# Minibinder edits against a Neisseriaceae N-acetyltransferase domain-containing protein

A leucine set between a proline and a phenylalanine marked a loop of the target, an N-acetyltransferase domain-containing protein from Neisseriaceae. All structures and binding outcomes here came from computation, and none was measured.

Target sequence: MSLLTLLRPATVQDCKDIFKVHLHSVQYTCILSYNEHALKVWEGLLNTESYLPTISDPDKALWVAEYKGNIQGFFQIDCQEAQLDALYVHPLFHNLGLGTALLHQAETIAHKSGLSFLKLYASLNSVPFYLLNRYESLGSAVLQLDPSIKIKCELMRKHL

Starting binder: MSRRRRRRRALLREQIRWLLSDGFSAEEVLDHLRRNARFFAERFGFDSEEEFLEFVERFLRRVQ

Co-folded model of the target and the binder:
Amino acid sequence: MSLLTLLRPATVQDCKDIFKVHLHSVQYTCILSYNEHALKVWEGLLNTESYLPTISDPDKALWVAEYKGNIQGFFQIDCQEAQLDALYVHPLFHNLGLGTALLHQAETIAHKSGLSFLKLYASLNSVPFYLLNRYESLGSAVLQLDPSIKIKCELMRKHL
Amino acid sequence: MSRRRRRRRALLREQIRWLLSDGFSAEEVLDHLRRNARFFAERFGFDSEEEFLEFVERFLRRVQ
Repeated sequence: MSLLTLLRPATVQDCKDIFKVHLHSVQYTCILSYNEHALKVWEGLLNTESYLPTISDPDKALWVAEYKGNIQGFFQIDCQEAQLDALYVHPLFHNLGLGTALLHQAETIAHKSGLSFLKLYASLNSVPFYLLNRYESLGSAVLQLDPSIKIKCELMRKHL
Repeated sequence: MSRRRRRRRALLREQIRWLLSDGFSAEEVLDHLRRNARFFAERFGFDSEEEFLEFVERFLRRVQ
């Protein structure tokens, strides 16, 4: 991990910055792999208050990556479900090792909580990243974003 | 230029504007993107690093 990068648990003061990374990542993901309708629906599900329950939940974790002092990435895990719920890096800060650092931290937390595996639903553009990090594909899956829209994704898992 | 390429370039402009609004200078943005220009050129649908950097430089001049 470089001297320019700091990983830490999120605080309630981080929610606006997490939201910015999340929103820009969804925009990027939809332009690359989905469509404008999916983008509008997905954007509408995001809000700055949605991170508060995760920050306070002892069975979950939300961590941020600071790059040169600014939050440019985050992840959320649910240890009860053995699931990486979200991992995003601001699109213009990709390929700097932030995603890998966040993923390794999430795996460390999951392992320390007693999990033997970590699963996730990968957006289509992120599948190569998880394959490089030794996740295996369990096949195509569908995420229902709301009653009107589903997005195709890949169910993936790694034994810890 | 294709619709997909046009959309990716519009996204790039939006992402740069956001960095500028967060307090990054145009020089900082350019230096940051230059370090990984090949990666970003591929991801945003440019034919070369040179084309990508020329686009970024032109946009940064325009918004200042």

## Round 1: Q15Y

Q15Y changed the binder's first helix, where Gln15 had no assignable contacts because the starting design could not be placed reliably. The variant came out behind in the prediction. Its placement was also uncertain, leaving no structural explanation.

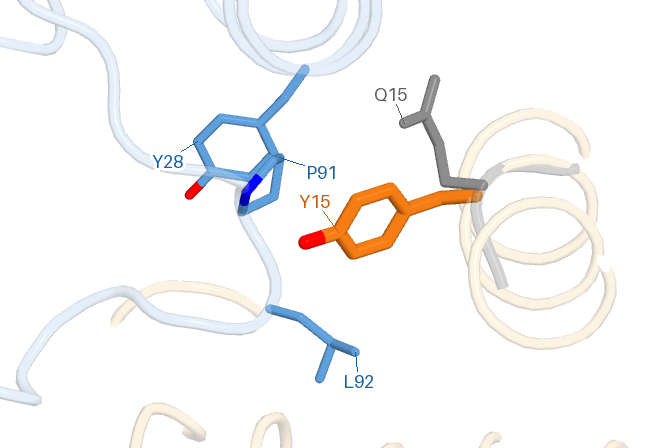
Q15Y near target Tyr28, Pro91 and Leu92, with the old binder laid onto the new pose (old side chain gray, new orange, target blue). In every panel, a dashed line is a polar contact in that particular model; a bond that most other predictions lack is treated as absent in the text.

## Round 2: F24Y

F24Y added a hydroxyl to the binder's loop residue Phe24, whose partners were likewise unknown. It was predicted to improve binding and became the running best. Tyr24 hydrogen-bonded to target Asn70 and Gln72, suggesting that the hydroxyl anchored the binder at this polar patch.

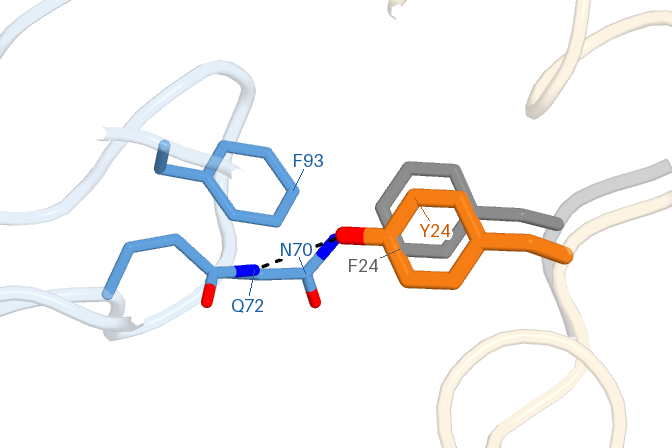
F24Y with target Asn70, Gln72 and Phe93.

## Round 3: D22N and H32F

D22N neutralized a first-helix aspartate paired with target Lys20. H32F replaced a second-helix histidine that hydrogen-bonded to the target's Leu92 backbone and lay against Phe93. The pair came out behind in the prediction, with no reliable placement. Losing either polar interaction could have been responsible.

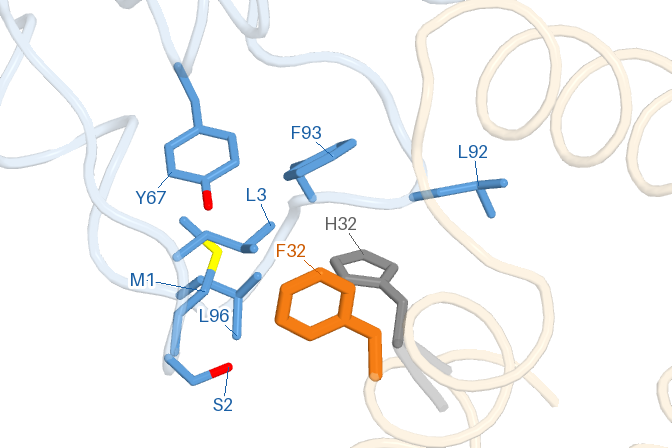
H32F with target Tyr67, Leu92, Phe93 and Leu96.

## Round 4: L11I

L11I altered a first-helix leucine resting against target Tyr28 and Ile31. The edit was predicted to impair binding and left the arrangement uncertain. Isoleucine branches nearer the backbone and may have fitted this hydrophobic surface less well.

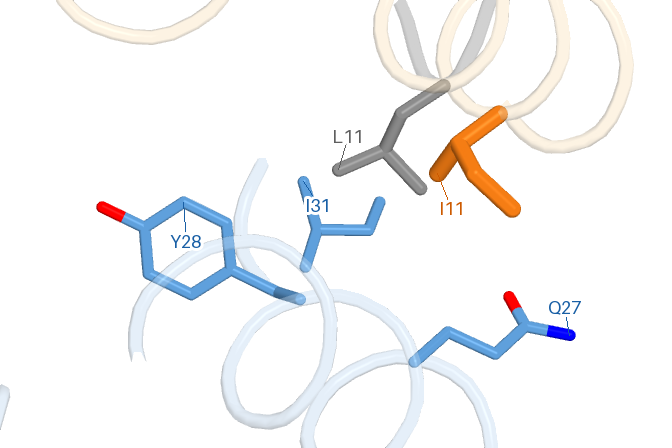
L11I with target Gln27, Tyr28 and Ile31.

## Round 5: R8W and F40W

R8W and F40W replaced first-helix Arg8, which touched target Leu32, and second-helix Phe40, which touched target Leu92. The prediction put this variant behind the running best. No dependable complex emerged, perhaps because one or both tryptophans were too bulky.

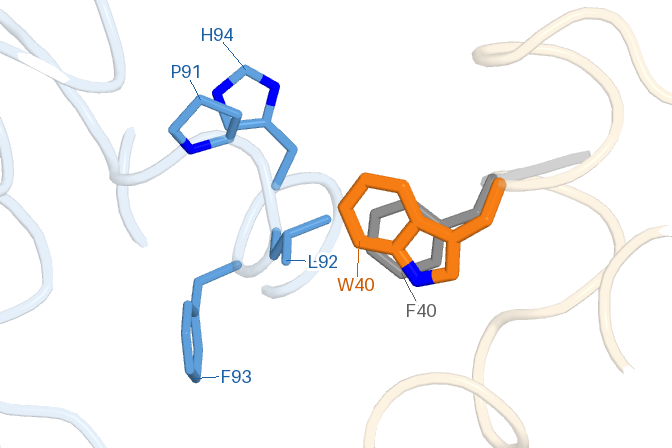
F40W with target Pro91, Leu92, Phe93 and His94.

## Round 6: R43Q and F44W

R43Q and F44W changed neighbors in the second helix. Arg43 had hydrogen-bonded to target Tyr28 and His94, while Phe44 lay against target Tyr28 and Leu92. The pair came out far ahead in the prediction and was carried forward.

Gln43 kept both partners and added hydrogen bonds to the target's Pro91 backbone and, through its own backbone, to Tyr28. Trp44 extended its packing to target Pro91, and binder Gln15 gained a bond to the target's His24 backbone. The shorter amide and broader ring probably fitted more closely, though this round did not separate their effects.

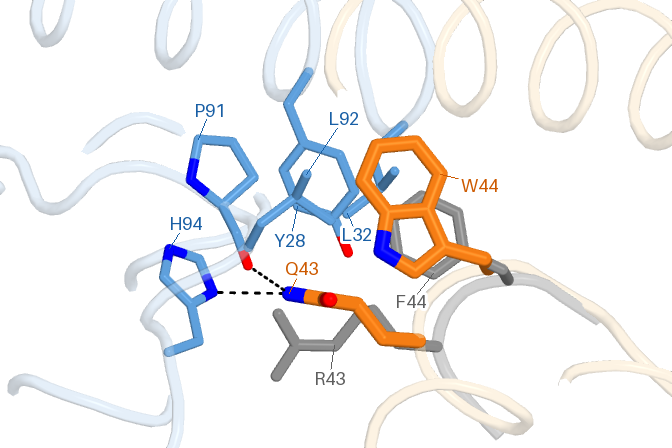
R43Q and F44W with target Tyr28, Pro91, Leu92 and His94.

## Round 7: Q15F

Q15F removed the first-helix glutamine that bonded to the target's His24 backbone and contacted His24 and His90. It was predicted to impair binding severely, and the binder lost its defined placement. In this sequence, the ring apparently could not make up for the hydrogen bond.

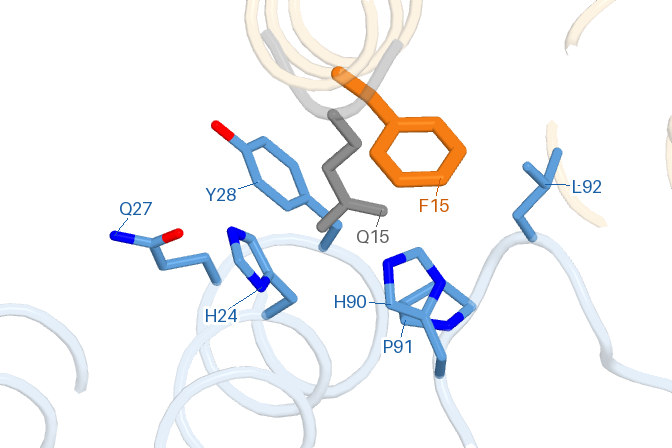
Q15F with target His24, His90, Pro91 and Leu92.

## Round 8: I16E, L19M and Y24Q

I16E and L19M changed the first helix, where Ile16 grazed target Leu92 and Leu19 met target Leu92 and Phe93. Y24Q replaced the loop tyrosine bonded to target Asn70 and Gln72. The variant fell far behind in the prediction and could not be positioned reliably. A charge near hydrophobic residues, a more flexible side chain or the lost tyrosine could each have contributed.

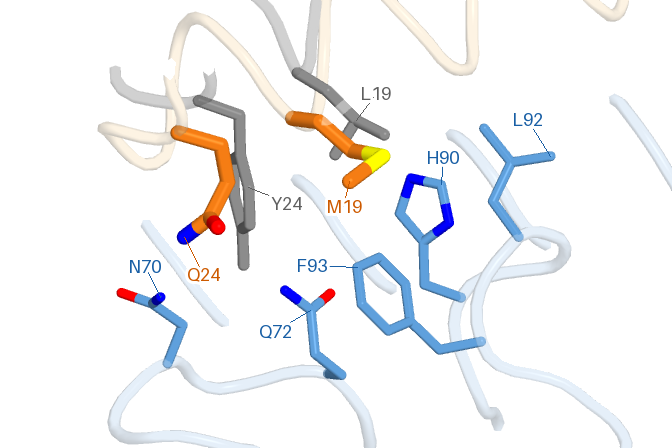
Y24Q and L19M laid onto the earlier pose, with target Asn70, Gln72, Leu92 and Phe93.

## Round 9: Q15F and D22Q

Q15F and D22Q replaced the first-helix residues that bonded to the target's His24 backbone and formed a salt bridge with its Lys20. Together they were predicted to impair binding greatly. Placement was again uncertain, so D22Q did not rescue Phe15 in this background.

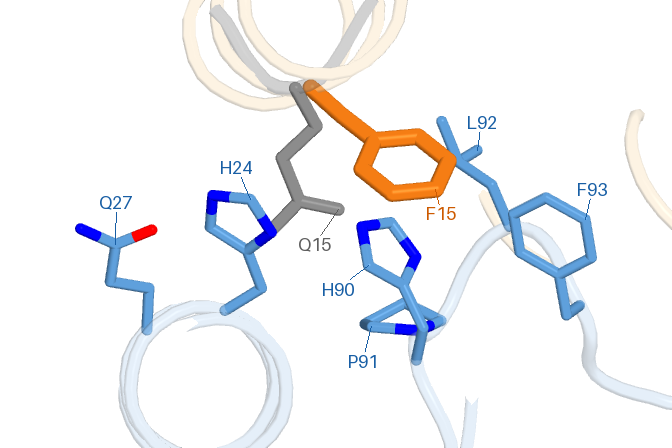
Q15F laid onto the earlier pose, with target His24, His90, Pro91 and Leu92.

## Round 10: Q15V, L19W and H32G

Q15V removed a side chain contacting target His24 and His90, while L19W and H32G changed two that met target Leu92 and Phe93. The prediction placed the variant far behind. The binder shifted, with Trp19 against target His24, His90, Pro91 and Leu92, while Val15 and Gly32 made only glancing contact. Binder Leu11 lost its packing with target Gln27 and Tyr28, and Tyr24 its bond to target Asn70. The redistributed bulk may have displaced these anchors.

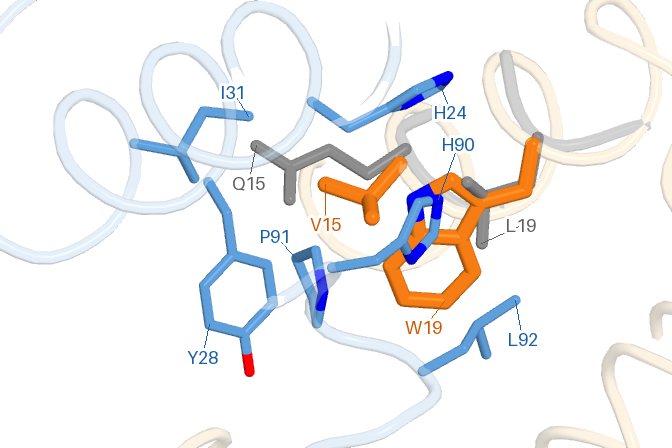
L19W and Q15V near target His24, Ile31, His90 and Leu92, with the old binder laid onto the new pose.

## Round 11: H32I

H32I alone replaced the second-helix histidine that bonded to the target's Leu92 backbone and touched Phe93. It was predicted to impair binding sharply. Ile32 still touched target Phe93 but could not form the bond, and new contacts from binder Leu33 and Arg35 did not compensate. Hydrophobic packing alone seemed insufficient here.

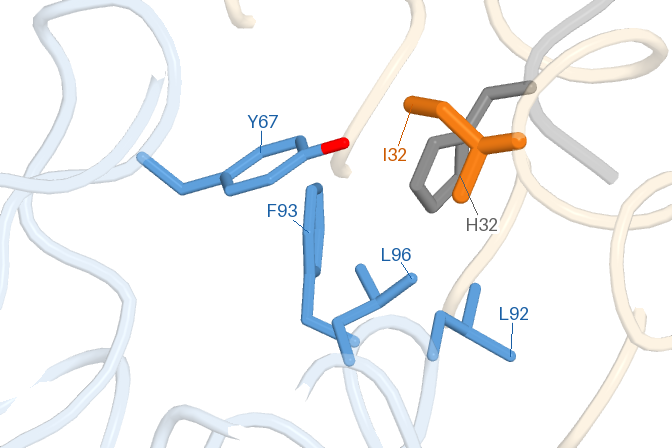
H32I with target Tyr67, Leu92, Phe93 and Leu96.

## Round 12: F40Q

F40Q put an amide in place of the second-helix ring resting on target Leu92. It came out ahead in the prediction and joined the running best. Gln40 preserved that packing and hydrogen-bonded to the backbone of target Pro91 and Leu92, while binder Asn36 gained a bond to the target's His94 backbone. Glutamine likely satisfied polar loop atoms that phenylalanine could only cover.

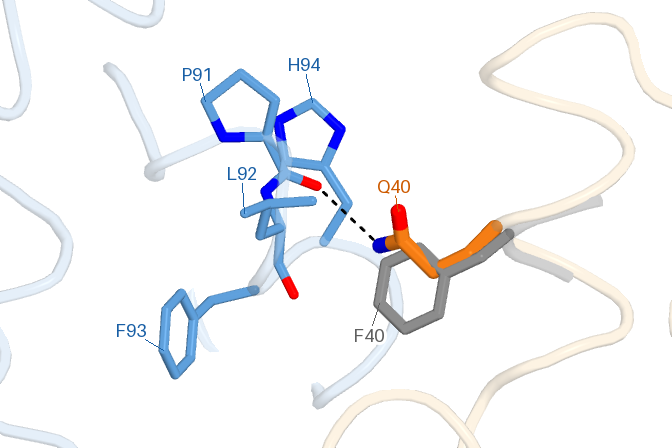
F40Q with target Pro91, Leu92, Phe93 and His94.

## Round 13: W44F

W44F restored phenylalanine where the second-helix tryptophan spanned target Tyr28, Pro91 and Leu92. The reversal came out far behind in the prediction. Phe44 reached only Leu92, and binder Gln43 lost its backbone bond to target Tyr28. The larger ring thus appeared important for bridging the target's helix and loop.

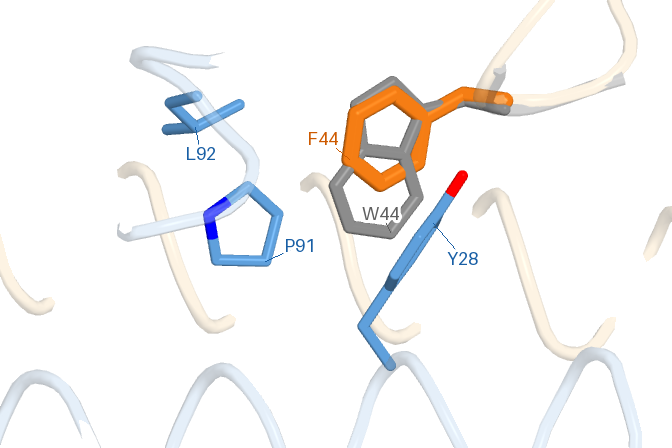
W44F with target Tyr28, Pro91 and Leu92.

## Round 14: L12I and L19V

L12I and L19V changed two first-helix leucines, one brushing target Leu92 and the other lying against Leu92 and Phe93. They were predicted to impair binding markedly. Ile12 made no stable contact, Val19 retained only target Phe93, and binder Leu11 and Gln43 lost interactions. Shorter reach or the lower helix propensity of beta-branched residues may have loosened the interface.

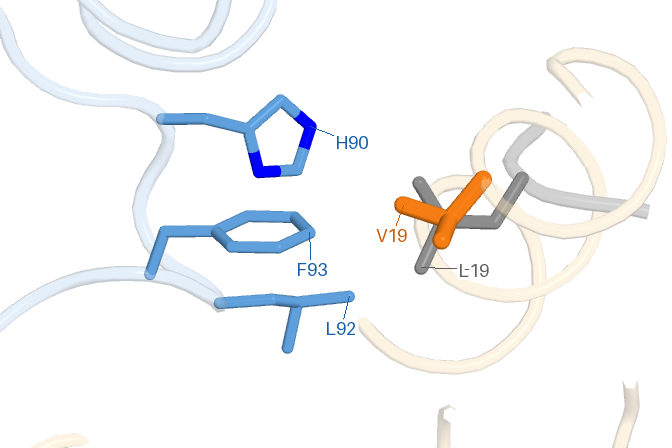
L19V with target His90, Leu92 and Phe93.

## Round 15: Q15N, A41R and Q43R

Q15N shortened the glutamine bonded to the target's His24 backbone. In the second helix, A41R replaced an alanine without lasting contacts, and Q43R a glutamine bonded to target Tyr28, Pro91 and His94. This combination ended far behind in the prediction. Asn15 bonded to target His90 instead, Arg41 found no steady partner, and Arg43 kept only target Tyr28. The thinner hydrogen-bond network was a plausible cause.

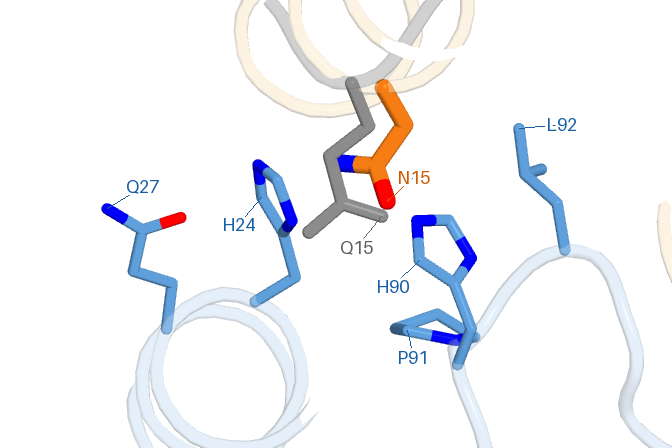
Q15N with target His24, His90, Pro91 and Leu92.

## Round 16: R8M

R8M replaced a first-helix arginine that by now only skimmed target Ile31 and Leu32. The edit was predicted to impair binding heavily. Met8 settled against target Leu32 and the binder sat differently, suggesting that methionine alone did not support the previous arrangement.

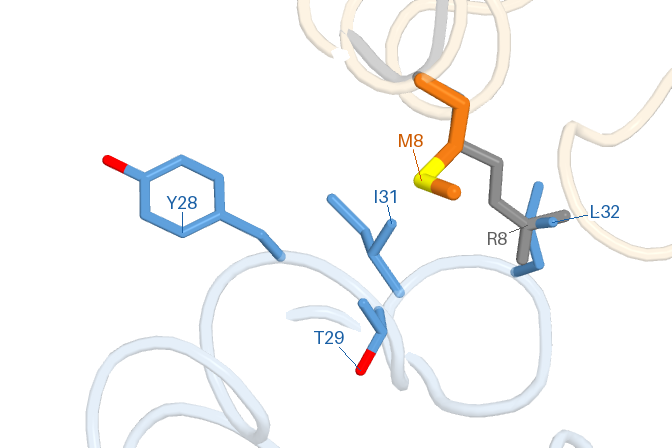
R8M near target Tyr28, Ile31 and Leu32, with the old binder laid onto the new pose.

## Round 17: R8M, Q15F and D22Q

R8M, Q15F and D22Q changed the first helix together. The old residues had supplied, respectively, light contact with target Ile31 and Leu32, a bond to its His24 backbone and a salt bridge with its Lys20. The trio came out ahead in the prediction and was kept.

Met8 lay against target Tyr28 and Ile31, Phe15 covered target His24, His90, Pro91 and Leu92, and Gln22 touched target Asn70 and bonded to Gln72. Binder Arg7 and Trp18 also gained packing. Each edit had appeared in losing variants, so they probably worked cooperatively. Gln40, absent from the earlier Phe15 variants, may also have helped.

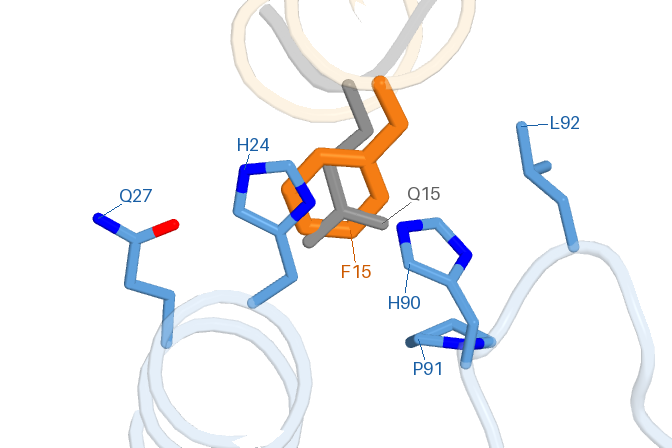
Q15F with target His24, Gln27, His90, Pro91 and Leu92.

## The final design: R8M, Q15F, D22Q, F24Y, F40Q, R43Q and F44W

The best design overall came out far ahead of the start in the prediction and had a confidently modelled interface.

Final binder: MSRRRRRMRALLREFIRWLLSQGYSAEEVLDHLRRNARFQAEQWGFDSEEEFLEFVERFLRRVQ

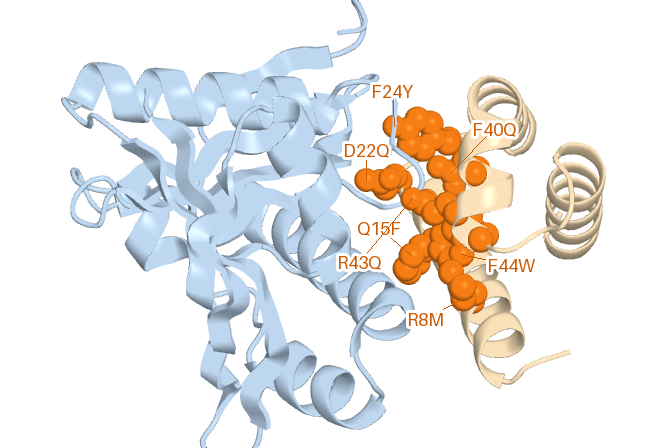
The final complex, with the target pale blue, the binder pale orange and side chains that differ from the start as orange spheres.

The predictions favored a binder that both covered the target's Leu92 loop and hydrogen-bonded to its backbone. Binder Phe15, Leu19, Leu33 and Trp44 supplied the cover, while His32, Asn36, Gln40 and Gln43 supplied the bonds. On one flank, target Tyr28 and Ile31 suited the hydrophobic Met8 and Leu11. On the other, target Asn70 and Gln72 suited the hydrogen-bonding Tyr24 and Gln22.

The predictions disfavored isoleucine at binder positions 11 and 32 and a smaller ring at 44. Replacements of Leu19 also fared poorly, though always alongside other edits. Met8, Phe15 and Gln22 were favored only as a set.